A tyrosine set among the acidic residues of a helix marks the site that a nanobody addresses on this target, a bacterial protein containing a HicB-like antitoxin domain.

Target sequence: MAIILKERATALTAIVEPSDGKYVIVCPELDLAAEGDTLEAAFEDLIEMAIDYAEQYMEEYDRFSQSPNRAAHAPFIQAIHAMGSKEHVKTLFT

Starting nanobody: QVQLVESGGGVVQPGRSLRLSCAASGFTSRSSILGWYRQAPGKQRELVASIRKGDGITNYADSVKGRFTISRDNSKNTMYLQMNSLKPEDTAVYYCAKWLKMLSDILEYWGQGTQVTVSS

This is the structural model for those sequences.
């Protein structure tokens, strides 16, 4: 069963799905998914993936932002890049 | 800025050992896979070994199993390839790589490469 933790029109979404004693958490805005033994661990992994992706995106911004499958990610990537820390990036999720 | 920096390449005689290092700058998620590819002259790049950061699961090409070992140092964001019993056919440029597996895509990032030459 998927659970939407919090949604806001301008924020990232974290969709939680319990699975076989673990948690899967999905961020559809960035095409990301993470897994963990607890909800907290899965969310931490999702945040790490988001930062990792944002750093790579910004390295080749023009190419990524013009790609049809990644262009819509750009505003979220810019927000993540501006935050600079895991704690601040968490605030982008509802 | 994300960078992968290889070191440890060189020229060695058959049967000798080398240890390659890959230092990653920037952030690396636990879901990322780190690995080594090699490319010999006139050949396509091939996967040599990989390791997933979060759980340490490894994979090796058949041609290197039992001779090469991939490992990482969590405290330094550094990965290693220990290459034992080197053969002339191991001669190649070795590339450090990082993959981030997304829901519907895979992102790859590559280092510049380090030359390994095995000859008498």
């Amino acid at each position: 069963m998927a659970i939407i933790l919090k949604e806001r029109a301008t924020a990232l979404t974290a969709i939680v799905e319990p699975s076989d004693g673990k948690y899967v958490i999905v961020c559809p805005e960035l095409d990301l998914a993470a897994e963990g033994d607890t909800l907290e661990a899965a969310f931490e992994d999702l945040i790490e993936m988001a930062i990792d992706y944002a750093e790579q995106y910004m390295e080749e911004y023009d190419r990524f932002s013009q790609s049809p499958n990644r262009a819509a990610h750009a505003p979220f990537i810019q927000a993540i890049h501006a935050m600079g820390s895991k704690e601040h990036v968490k605030t982008l999720f509802t | 800025q994300v960078q992968l920096v290889e070191s440890g390449g060189g020229v060695v005689q058959p049967g000798r050992s080398l240890r390659l290092s890959c230092a990653a700058s920037g952030f690396t998620s636990r879901s990322s896979i780190l690995g080594w590819y090699r490319q010999a002259p006139g050949k396509q790049r091939e996967l040599v070994a990989s390791i997933r950061k979060g759980d340490g699961i490894t994979n090796y090409a058949d041609s290197v199993k039992g001779r090469f070992t991939i490992s990482r140092d969590n405290s330094k964001n550094t990965m290693y390839l220990q290459m034992n019993s080197l053969k002339p056919e191991d001669t190649a440029v070795y590339y450090c790589a990082k993959w981030l597996k997304m829901l519907s895509d895979i992102l790859e990032y590559w280092g510049q490469g380090t030359q390994v030459t095995v000859s008498s």

All structures and binding outcomes here are computed predictions, and none is an experimental measurement. Numbering runs sequentially along each chain, without an antibody scheme.

The tyrosine is target Y53, and the binder's CDR3 gathers around it and reaches across to a target strand at D31 to A33. CDR1 lies along the helix, by target D45, E48, M49 and D52. Every edit is to the binder, and each mutant is built on and compared with the incumbent, the best design so far.

If the L100R mutant were made, would it lose grip on the target?

Result: Yes, its grip is predicted to loosen, and the starting design remains the incumbent. L100 in CDR3 rests against target M49, D52 and Y53. With arginine there, the binder cannot be placed reliably. Although D52 offers an opposite charge, the methionine and aromatic ring probably make this a poor place to bury a charged group.

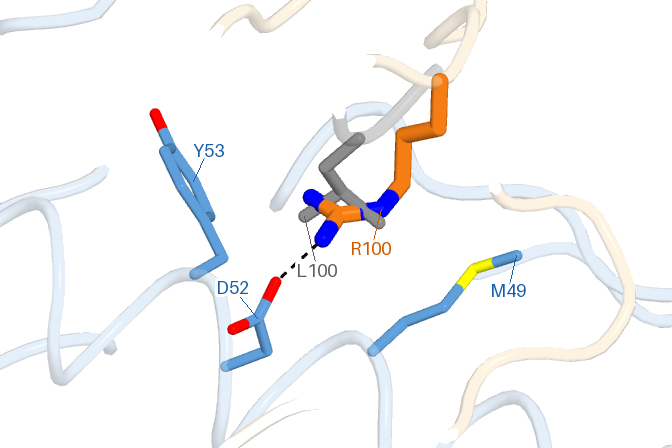
L100R beside target M49, D52 and Y53, with the old side chain in gray, the new one in orange and target residues in blue. The close-ups each come from a single predicted structure, whose polar contacts are dashed; the discussion ignores those that don't recur across predictions.

What is the predicted effect of S31W on binding?

Result: Negative, so serine stays. S31 in CDR1 lies against target M49, and the mutant has no dependable modelled complex. Tryptophan can pair well with methionine, but it may be too bulky where this loop meets the helix.

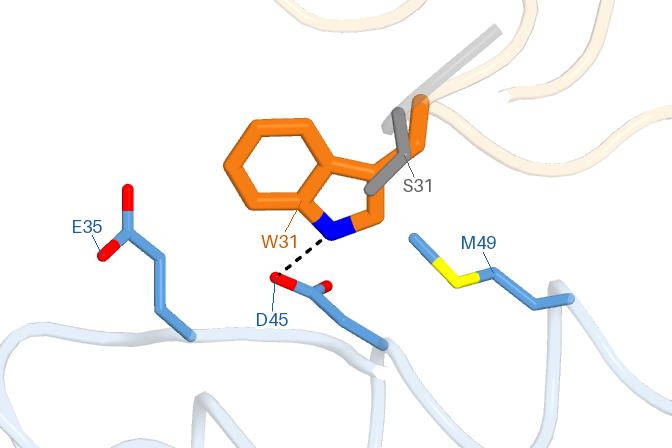
S31W with target E35, D45 and M49.

Does binding get worse or better with L107D?

Result: Worse, by prediction, and the edit is dropped. L107 in CDR3 nestles among target Y53, Q56 and F64, whereas the aspartate mutant finds no convincing placement. A short, charged side chain would probably give up water beside two aromatic rings and get little in return.

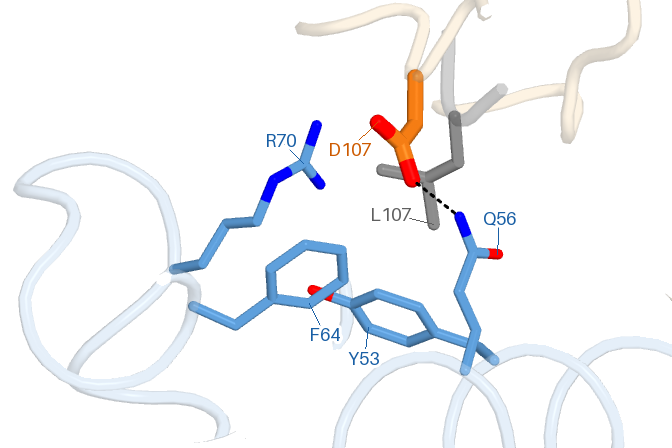
L107D with target Y53, Q56, F64 and R70.

Is the interaction likely to be reinforced by L100M?

Result: Yes, the predicted gain is large, and this mutant becomes the incumbent. Leucine touches target M49, D52 and Y53, while methionine keeps only M49. CDR1 also adjusts. Binder T28 gains backbone and side-chain hydrogen bonds to target D52, binder S29 bonds to target D45, and binder F27 loses its hold on target E48, I51 and E55. A flexible, unbranched side chain may let both loops settle more comfortably, though the contacts alone do not explain so large a gain.

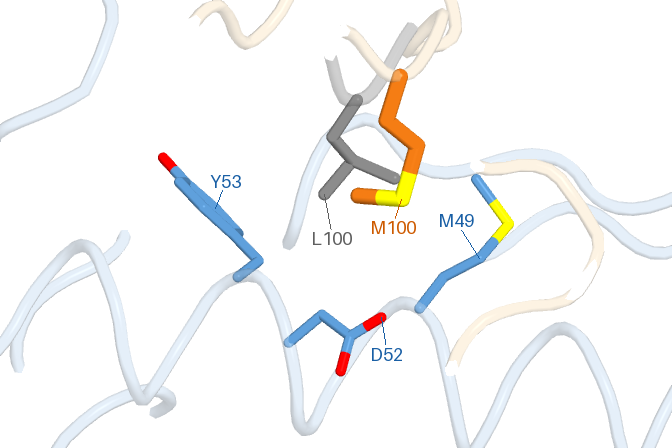
L100M with target M49, D52 and Y53.

How does the F27S mutant compare with the incumbent?

Result: It is predicted to underperform, so phenylalanine stays. In the incumbent, F27 of CDR1 only grazes target D52. Serine makes a backbone hydrogen bond to target E55, and binder K98 gains a salt bridge to target D52, but the bonds from binder T28 and S29 to target D52 and D45 disappear. The ring may help shape the loop even when it touches little.

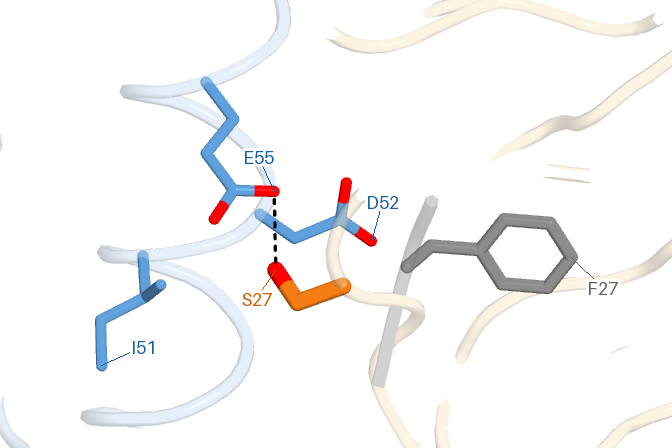
F27S with target I51, D52 and E55.

Would the E108D mutant lose grip on the target?

Result: No, its predicted grip stays about the same, and the incumbent stands. E108 in CDR3 has a backbone hydrogen bond to target Q56, which aspartate merely brushes. Binder V2 gains contact with target E55 and Q56, and binder F27 with target E48, while binder T28 and S29 lose bonds to target D52 and D45. These changes appear to cancel.

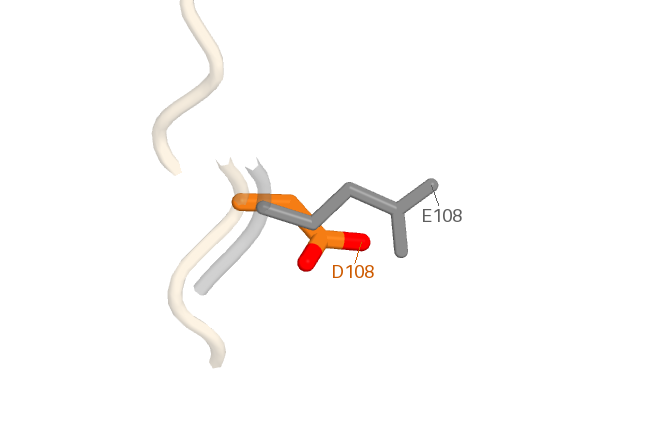
E108D, with no target residue close enough to be drawn.

What is the expected effect of M102G on binding?

Result: Negative, and strongly so. The incumbent keeps M102, which lies in CDR3 and spans from target D31 and L32 on the strand to Y53 on the helix. The glycine mutant yields no trustworthy complex. Removing the side chain probably empties this space and makes the loop floppier too.

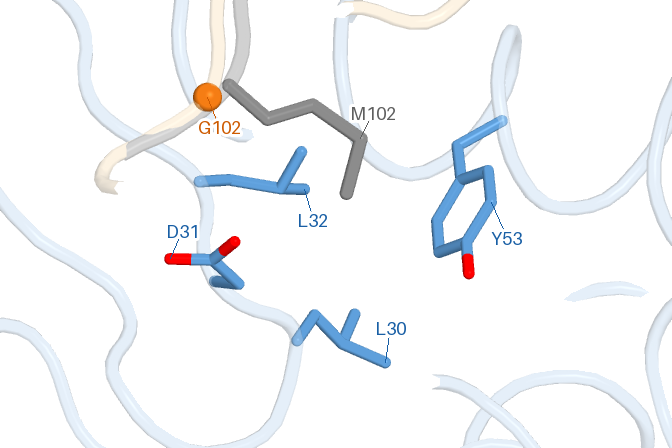
M102G with target L30, D31, L32 and Y53.

Is binding worse or better with M102Y?

Result: Far worse, the prediction says, so methionine stays. No reliable arrangement emerges to replace its contacts with target D31, L32 and Y53. Tyrosine supplies the bulk that glycine lacks, which suggests that shape matters as well: a rigid ring may not fit where a slender chain can bend.

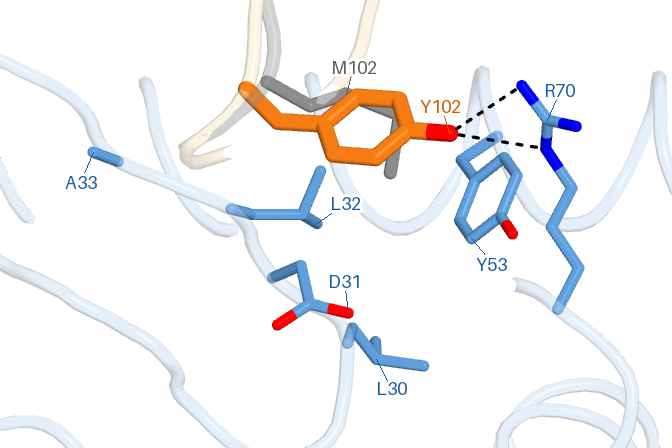
M102Y with target L30, D31, L32, A33, Y53 and R70.

Is M100V likely to reinforce the interaction?

Result: No, it is predicted to undermine it severely and is set aside. Binder M100 leans on target M49, and with valine the binder's position becomes uncertain. Valine is also hydrophobic, but it is shorter than methionine or leucine and branches next to the backbone, so it may crowd the loop while falling short of the target.

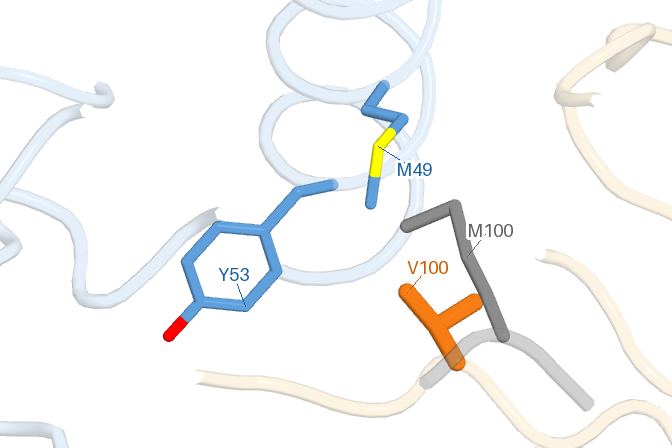
M100V with target M49 and Y53.

How does L107M fare against the incumbent?

Result: It is expected to underperform by a wide margin, and leucine is retained. Both side chains touch target Y53, Q56 and F64, so the contacts do not explain the loss. Perhaps branched leucine fits the aromatic surface more snugly and sacrifices less freedom on binding.

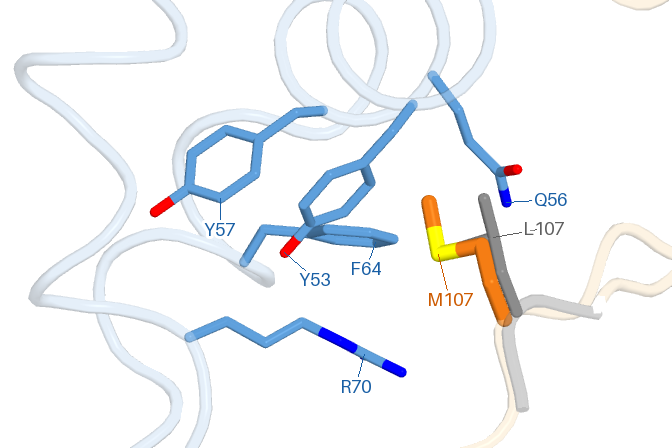
L107M with target Y53, Q56, Y57, F64 and R70.

If M102L were made, would the binder lose grip?

Result: Yes, its modelled grip loosens, and the incumbent is unchanged. Leucine keeps target L32 but no longer reaches D31 or Y53. Binder V2 and T28 gain contacts on the helix, while binder Q1 loses target E59 and binder I106 loses its backbone bond to target R70. Leucine costs less than glycine or tyrosine, plausibly because it fills part of the space, though it no longer links strand to helix.

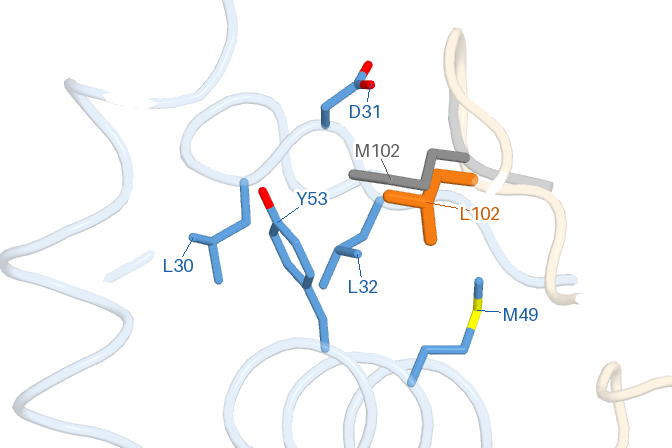
M102L with target L30, D31, L32, M49 and Y53.

What is the computed effect of L103I on binding?

Result: Positive, and the incumbent is now L100M+L103I. Either residue at this CDR3 position pairs backbone to backbone with target D31 and lies along D31, L32 and A33. The unchanged contacts leave the gain unexplained. Isoleucine favors extended backbones, however, and may steady the pairing with the target strand.

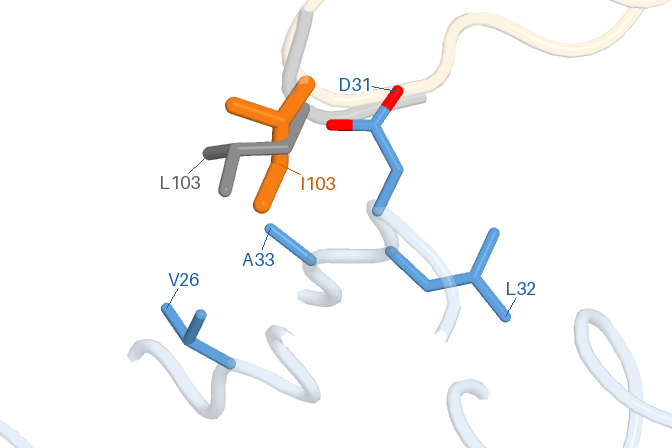
L103I with target V26, D31, L32 and A33.

Does K53R make binding worse or better?

Result: Most likely neither, as modelled, and the edit is not carried forward. Neither lysine nor arginine at this CDR2 position makes lasting contact with the target. Exchanging one positive side chain for another away from the interface presumably changes little.

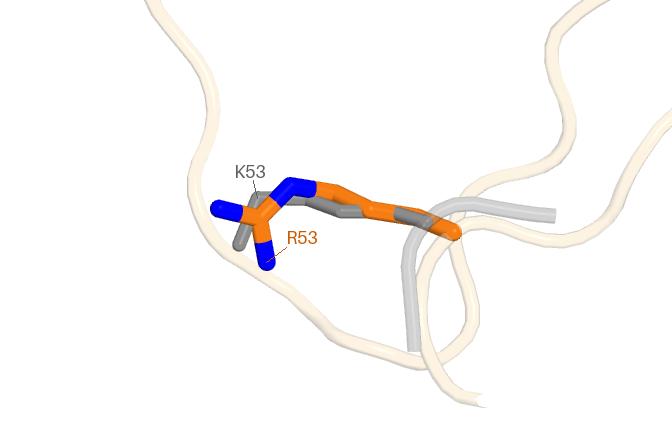
K53R, with no target residue near enough to be shown.

Is the interaction likely to be strengthened by S29K?

Result: No, it is predicted to be greatly weakened, so serine stays. S29 in CDR1 hydrogen-bonds to target D45, sits against E48 and M49, and makes a backbone bond to D52. The lysine mutant cannot be positioned with confidence. A positive charge looks attractive among these acids, but the close approach probably leaves room only for a small residue.

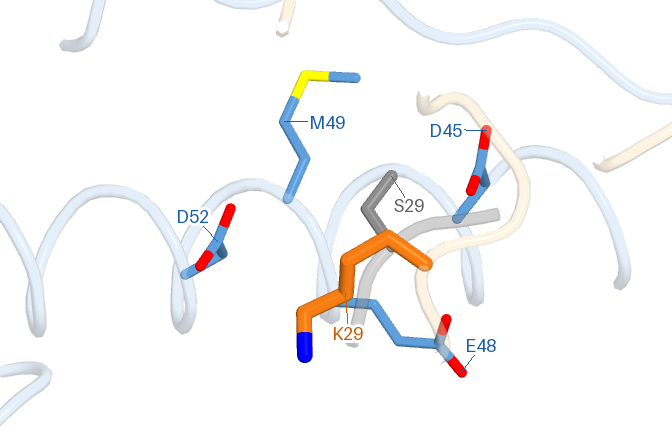
S29K with target D45, E48, M49 and D52.

How does T28I measure up to the incumbent?

Result: It is predicted to outperform it, making T28I+L100M+L103I the incumbent. T28 in CDR1 touches target E48 and hydrogen-bonds to its backbone and to D52, while isoleucine only skims D52. Binder S29, R30 and S31 also lose bonds to target D45. In exchange, binder F27 settles onto target E48, I51 and D52. Seating that ring may be worth more than the lost hydrogen bonds, which must compete with water.

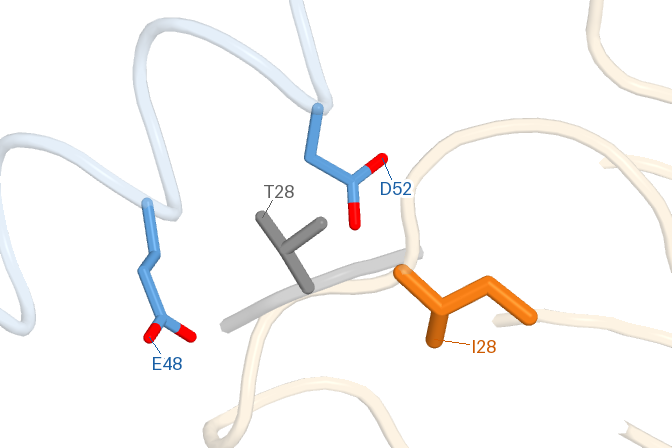
T28I with target E48 and D52.

Would G26A loosen the binder's grip?

Result: No, the computed grip is about the same, and glycine is kept. Both glycine and alanine at this CDR1 position make only glancing contact with target E55. The added methyl group seems to be tolerated at the rim without finding anything useful to cover.

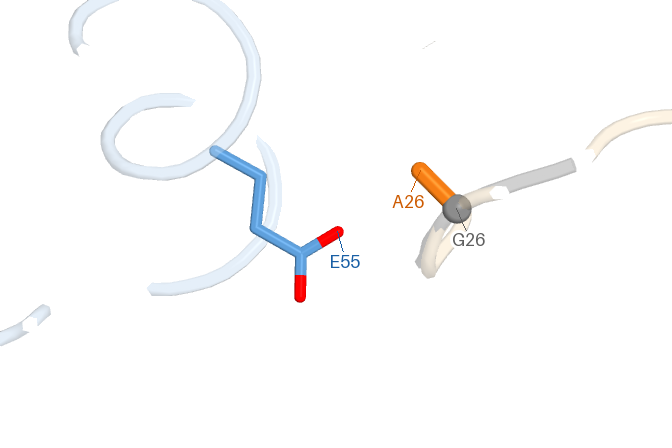
G26A with target E55.

How is M100Y predicted to affect binding?

Result: Negatively, by a large margin, and the incumbent holds. Binder M100 now touches target M49 and D52. Tyrosine keeps M49, but the binder shifts. Binder R52 forms a salt bridge with target E35 while nearing the like charge of target K22, and binder M102 meets target V24. Binder V2 loses target E55 and Q56, and binder F27 loses target I51. The ring appears too large for the original fit.

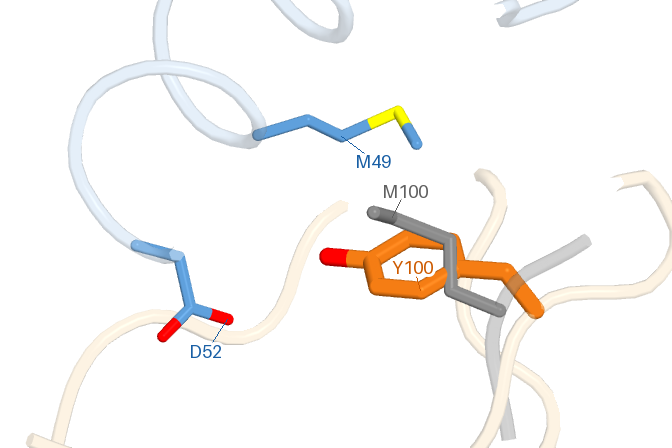
M100Y with target M49 and D52, the old binder laid onto the new pose.

Does binding get worse or better with I106V?

Result: Most likely neither, according to the prediction, so isoleucine remains. Both residues make a backbone hydrogen bond from CDR3 to target R70. That bond does not involve the binder's side chain, which probably explains why trimming it matters so little.

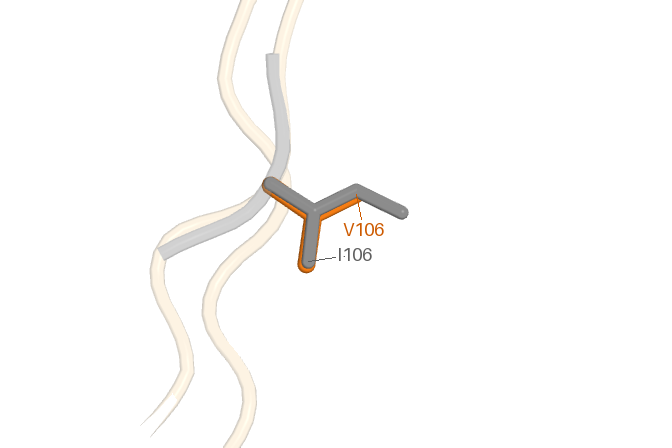
I106V, with no target residue close enough to appear.

The best design overall is T28I+L100M+L103I, which has a confidently modelled interface and is predicted to bind far better than the start.

Final sequence: QVQLVESGGGVVQPGRSLRLSCAASGFISRSSILGWYRQAPGKQRELVASIRKGDGITNYADSVKGRFTISRDNSKNTMYLQMNSLKPEDTAVYYCAKWMKMISDILEYWGQGTQVTVSS

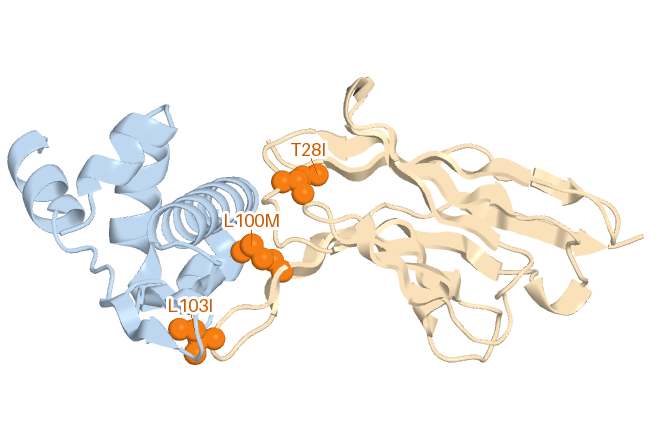
The whole final complex, with the target in pale blue, the binder in pale orange and the side chains changed by T28I+L100M+L103I as orange spheres.

The predictions favor a binder whose CDR3 brings precisely shaped hydrophobic side chains to the surface around target Y53. They prefer methionine at binder position 100 against target M49, methionine at 102 between target L32 and Y53, isoleucine at 103 along the target strand, and leucine at 107 against target Y53, Q56 and F64. Polar contacts surround this core, although no mutant tests these directly: binder S32 and K98 engage target D52, binder S104 bonds to target D31, and binder D105 pairs with target R70.

In CDR1, the predictions favor phenylalanine at 27 lying on the helix, isoleucine beside it at 28, and small serines at 29 and 31. Conservative edits at binder positions 26, 53, 106 and 108 make little difference. The choices to avoid are arginine at 100, aspartate at 107, lysine at 29 despite the nearby acids, large rings at 31, 100 or 102, and shortened side chains at 27, 100 or 102. Even leucine and methionine are not interchangeable here, since predicted binding is better with methionine at 100 and 102 and with leucine at 107.